The target was a coiled coil domain-containing protein from Nitrosomonas sp.

Target sequence: MLPEDKKAYLQKITDQLTEWEAKIDTLKAKGEHLAEEAKQEFEEQMAEMNEKRAELSAYLDELTDKADDLWEDVKEEAEEKWDQISATVDHFISKFK

Starting antibody Fv, numbered sequentially along its heavy (H:) and light (L:) chains: VH: EVQLQQSGAELVRPGALVKLSCKASGFDLTKYTIHWVKQRPEQGLELIGWIYQAEDVAIYDPKFQDKASITADTSSNTAYLQLSSLTSEDTAVYYCARKYHAALDYWGQGTTLTVSS VL: DIKMTQSPSSMSASLGESVTITCKASRDIYNELSWYQQKPWKSPKTLIYYASRLADGVPSRFSGSGSGQDYSLTISSLESDDTATYYCLQTYSGTGTFGSGTKLELK

Computed backbone of the complex, before any changes:
């Protein structure tokens, strides 16, 4: 059903945002031990990742507010945006793990 | 439906040890960082530390490093705060909270701990 | 270790007025700042997250702004129900740091 498909997708995004936030918080705690020049690069990339997380969080709020009957119209665009941001955040996490 | 239910008030003697609980319902505790917050009478809010059980990570404010131990039990969906070597300085309300969107979005009702000689 | 300097520590204001509370971080916290309202004997309630985004169920007369190190909470059209203590929180680094709080009283 259309409402269940939207609900499952929004839950998937919510679960991923939650996991990323916790993993990024863990990396921040580890980053306190870095040398000064590595720390500066880490902080710059952290700021970019927080911006992308914030963008995705705002997009999730927008999708949640859209009427259910419009879901099929935006589903493909939503998945595309998710894939782009997801790849970037996963790369960041793997780079500093 | 998201709730954090904390254990009841505690009255203990100095030097004792206490373990406070925070049971999550409506979400999987292991997927979020769970924070513990201290508030002394007539004082502000103070972060003690947080746990991310999915990666077995607990992080503490240096002030509480030798005072507090934060754990979780995934089978009961419950986080714990253990406080040792209690003194009158530990008399406070203790909150647990879930972090989401860079904020503590859901809070427990608080547990009052009184350390009395 | 990030310090949060919150001001003022207390204030009085009249119904219908607008007030602003500020928090200054000791370093850039990249908008990972949130605002809380706490009434006596109650848990804090989330007002604002990500510096400027309104939490669910919070009236639009509450607003947050700022970036970098400087952040503000503005409460417009004050109502008697707004009597409370307000806290900011940075969650960018470490365990997080609360501001010292602002006690707001209505005249």

All structures and binding outcomes here came from computational prediction, not from measurement.

## Round 1: H:100 and L:92

Y to Q at position H:100, together with Y to F at position L:92, left predicted binding essentially unchanged. In CDR-H3, H:Q100 hydrogen-bonded to T18, where tyrosine had rested (unprefixed residues are the target's). In CDR-L3, L:F92 kept the backbone hydrogen bond to K28 but shifted its packing from K28 and M46 to E43. The starting antibody remained the working design.

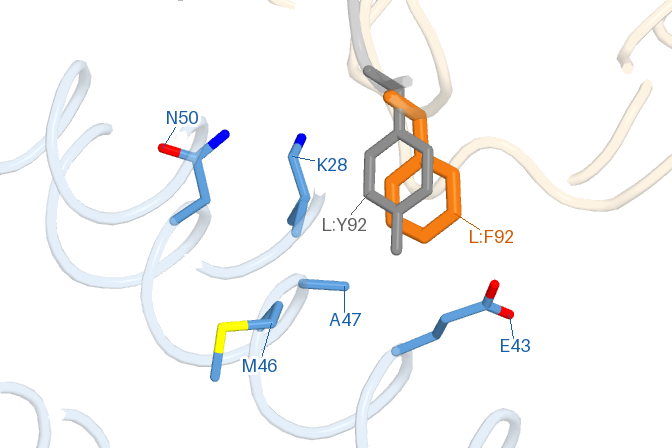
Y to F at position L:92 near K28, E43 and M46, with the old side chain gray, the new one orange and target residues blue. These views use one predicted model apiece and draw its polar contacts as dashes; the text counts only contacts that most of the models share.

## Round 2: H:100 and L:92

Y to R at position H:100, again with Y to F at position L:92, also ranked level with the start. The arginine only grazed T14, T18 and E21, forming no salt bridge, while L:F92 lay against K28 and E43. Neither substitution was kept.

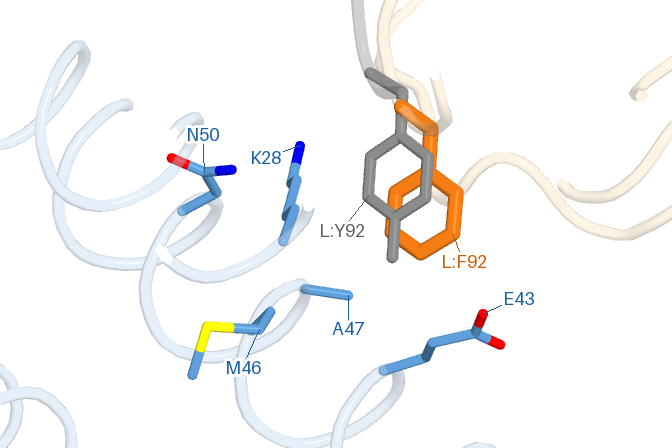
Y to F at position L:92, shown with K28, E43 and M46.

## Round 3: L:94

With G to S at position L:94, the antibody was predicted to bind more tightly. Glycine had scarcely reached E32. Serine settled against K28 and A29 and hydrogen-bonded to E32 through both backbone and side chain. Neighboring L:S93 lost its bond to E32, while L:T91 gained a backbone bond to K28. A small hydroxyl side chain seemed well suited to this spot, and it entered the working design.

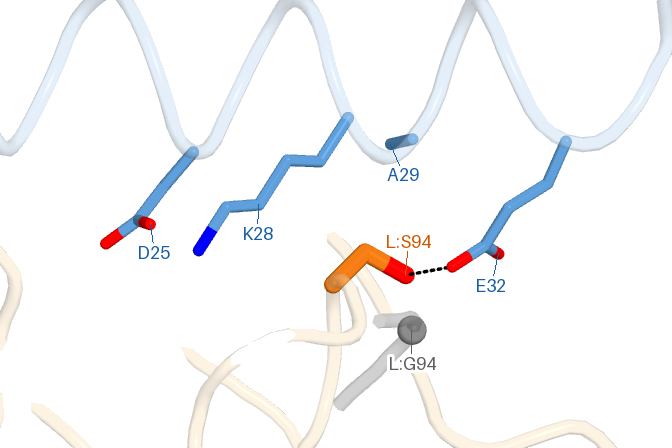
G to S at position L:94, beside K28, A29 and E32.

## Round 4: L:30

Y to F at position L:30 made no appreciable difference in silico. Either ring lay against A47, suggesting that this CDR-L1 contact had little need of the hydroxyl. Tyrosine stayed.

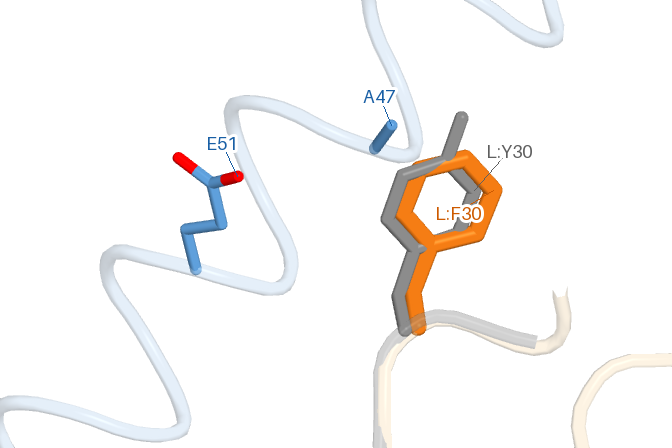
Y to F at position L:30, with A47 and E51.

## Round 5: H:55 and L:94

E to M at position H:55, combined with S to N at position L:94, underperformed in silico. The CDR-H2 methionine kept the contact with K23 and added T26, but asparagine lost serine's hydrogen bonds to E32 and merely brushed the target. That loss was a plausible cause, although neither substitution was tested alone. Both were discarded.

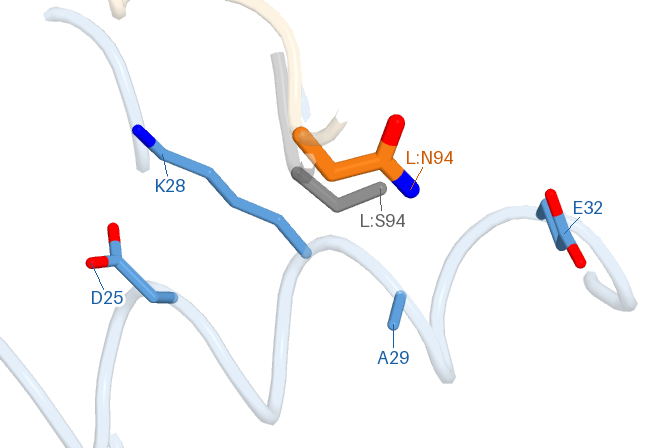
S to N at position L:94, near K28, A29 and E32.

## Round 6: H:101

After H to K at position H:101, the design ranked much as before. Lysine kept the backbone bond to E21 and traded the hydrogen bond to S57 for a salt bridge with D61. Meanwhile L:R53 lost its own bridge to D61, so the acid may simply have changed partners. The working design kept histidine.

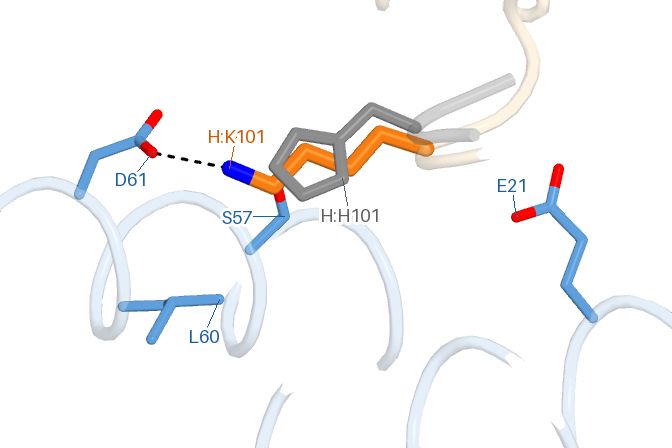
H to K at position H:101, among E21, S57 and D61.

## Round 7: L:32

E to W at position L:32 gave a design predicted to bind more weakly. The CDR-L1 glutamate had formed salt bridges with K28 and R53. Tryptophan preserved the hydrogen bond to N50 and leaned on N50 and R53, but had no charge to offer these basic neighbors. H:H101 also lost its bond to S57. The added packing apparently could not compensate, and glutamate was retained.

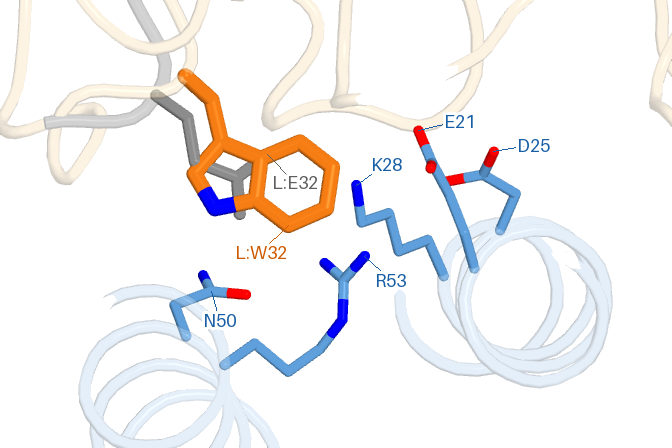
E to W at position L:32, facing K28, N50 and R53.

## Round 8: L:49

Y to N at position L:49 neither raised nor lowered the ranking appreciably. The framework tyrosine had hydrogen-bonded to D61, whereas the shorter asparagine made no lasting contact, and CDR-H3 rearranged its contacts with E21. The D61 bond appeared dispensable, but the substitution was not adopted.

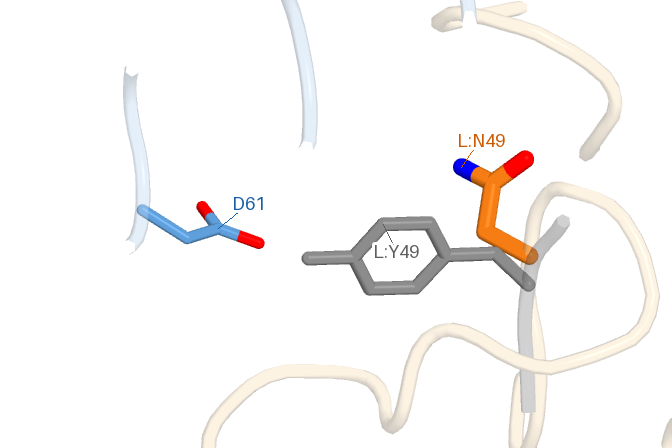
Y to N at position L:49, shown with D61.

## Round 9: L:94

The design with S to D at position L:94 ranked worse. Aspartate still sat against K28 and A29, but the hydrogen bonds to E32 disappeared. A carboxylate cannot replace a hydroxyl as a donor, and it probably repelled the target's glutamate as well. Serine stayed.

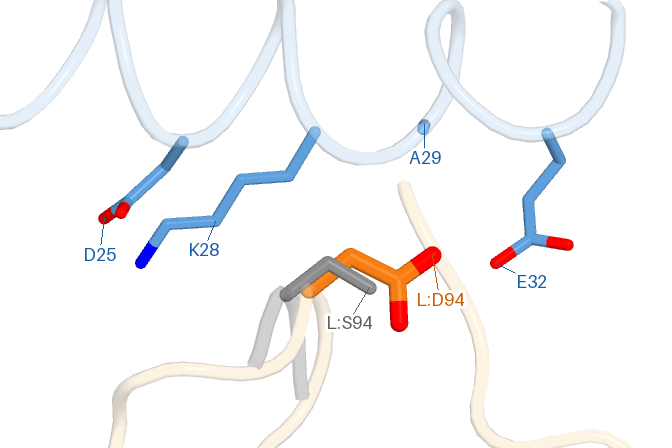
S to D at position L:94, next to K28, A29 and E32.

## Round 10: L:92

Y to F at position L:92, now on its own, outperformed the working design in silico and was carried forward. Phenylalanine gave up the backbone bond to K28, stayed against M46 and added packing with E43, while L:Y50 gained contact with N50. The less polar ring may have fitted better beside the methionine. Rounds 1 and 2 had shown no gain, but they also altered H:100 and lacked L:S94, so either difference could have mattered.

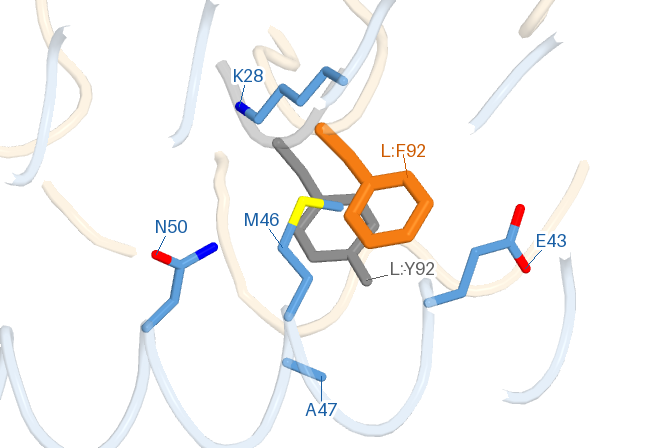
Y to F at position L:92, alongside K28, E43 and M46.

## Round 11: L:94

S to R at position L:94 was predicted to bind far more weakly. Arginine formed a salt bridge with E32, yet lost serine's hydrogen bonds and its fit against K28 and A29. H:W50 and H:Y52 both lost touch with T26. The long side chain was probably too bulky here despite its complementary charge, and it was rejected.

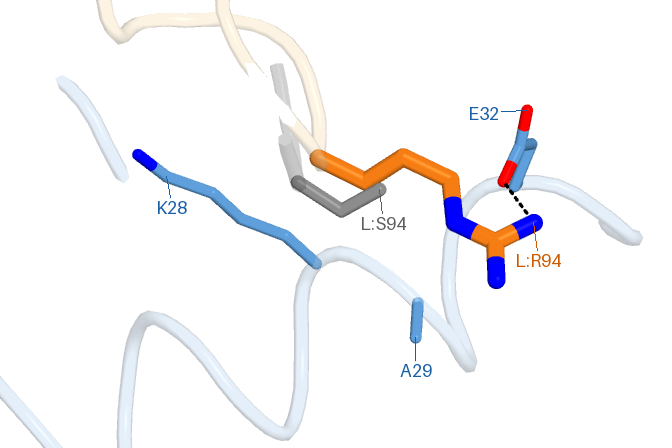
S to R at position L:94, with K28, A29 and E32.

## Round 12: H:101 and H:102

H to S at position H:101 and A to F at position H:102 together ranked better and joined the working design. Serine preserved histidine's hydrogen bonds to E21 and S57. Phenylalanine kept alanine's backbone bond to E21 and laid its ring against N50, R53 and A54, while L:N31 gained a hydrogen bond to E51. The extra buried surface may have helped, but the contributions of the two substitutions could not be separated.

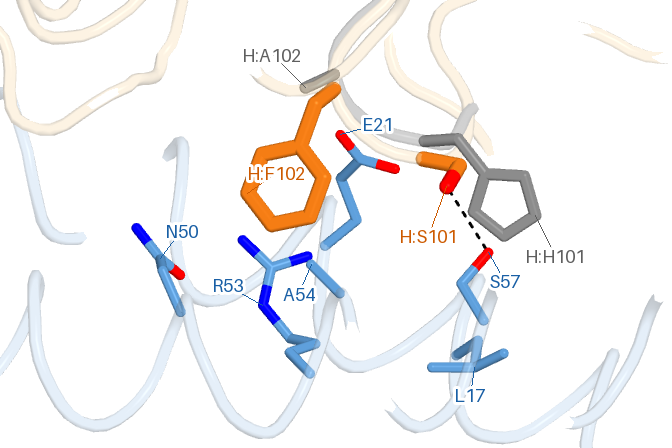
H to S at position H:101 and A to F at position H:102, near E21, N50, R53, A54 and S57.

## Round 13: L:94

Reverting S to G at position L:94 underperformed in silico. The backbone bond to E32 survived, but the side-chain bond and the packing against K28 and A29 vanished. New heavy-chain contacts with T14, E21 and A29 evidently did not make up for this, which pointed to the value of the serine side chain itself. It was retained.

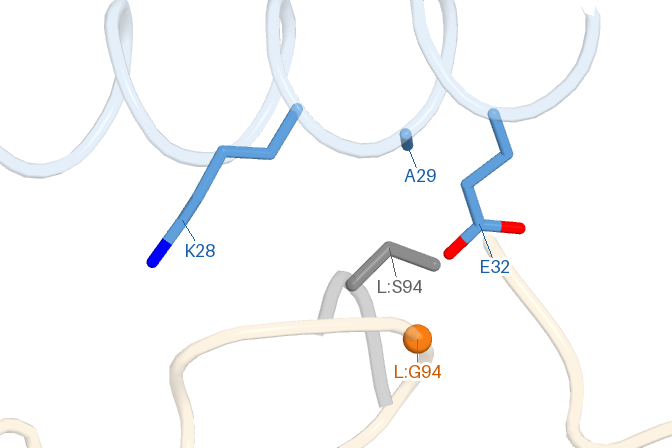
S to G at position L:94, beside K28, A29 and E32.

## Round 14: L:53

R to K at position L:53 left the prediction about where it stood. The CDR-L2 lysine still lay along A54 and A58 but lacked arginine's hydrogen bond to the A54 backbone, which therefore seemed to count for little. Arginine was kept.

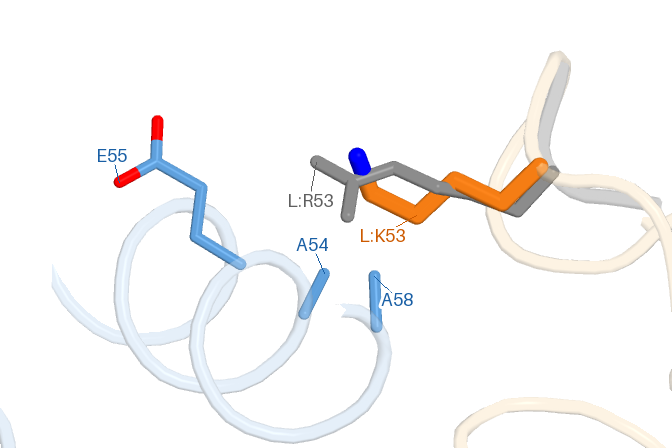
R to K at position L:53, by A54 and A58.

## Round 15: L:49

With Y to S at position L:49, the design ranked on a par with the working design. Tyrosine by now only skimmed S57, A58 and D61, and serine made no persistent contact, so there was apparently little to lose. The substitution was not kept.

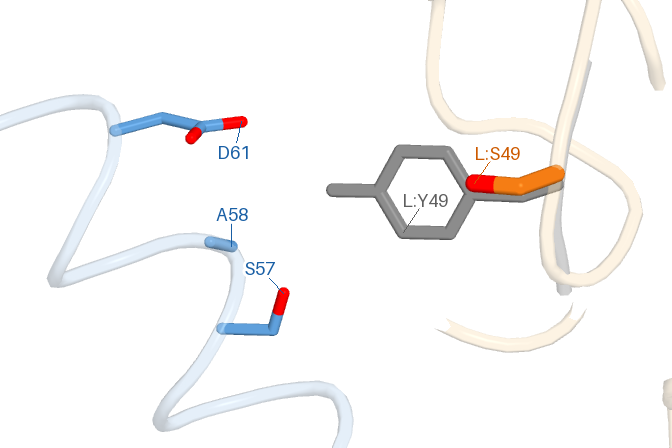
Y to S at position L:49, with S57, A58 and D61.

## The resulting design

The best design was that of round 12, carrying H:S101, H:F102, L:F92 and L:S94. It ranked far better than the start, with a confidently predicted interface.

Final sequence: VH: EVQLQQSGAELVRPGALVKLSCKASGFDLTKYTIHWVKQRPEQGLELIGWIYQAEDVAIYDPKFQDKASITADTSSNTAYLQLSSLTSEDTAVYYCARKYSFALDYWGQGTTLTVSS VL: DIKMTQSPSSMSASLGESVTITCKASRDIYNELSWYQQKPWKSPKTLIYYASRLADGVPSRFSGSGSGQDYSLTISSLESDDTATYYCLQTFSSTGTFGSGTKLELK

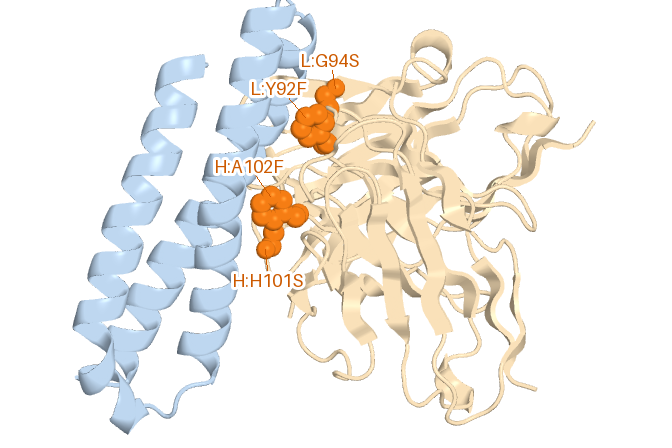
The final complex, with the target pale blue, the binder pale orange and side chains that differ from the start as orange spheres.

## What the predictions favored

On this helical surface, the predictions favored a small, neutral hydrogen-bond donor at L:94, nestled against K28 and A29 and bonded to E32. They preferred an acid at L:32 opposite K28, and phenylalanine at L:92 against E43 and M46. In CDR-H3 they favored H:S101 and H:F102 as a pair, with backbones bonded to E21, the hydroxyl to S57, and the ring covering N50, R53 and A54.

Unaltered residues completed the modelled interface: H:K99 paired with E21 and D25, L:R27 paired with E43, and the aromatics H:Y32, H:W50, H:Y52 and L:Y50 lay along the helices. L:30, L:49 and L:53 tolerated the replacements tried, without benefit.

The choices to avoid were glycine, aspartate and especially arginine at L:94, possibly asparagine there too, and tryptophan at L:32. New salt bridges to D61 or E32 brought no predicted gain when they displaced existing contacts.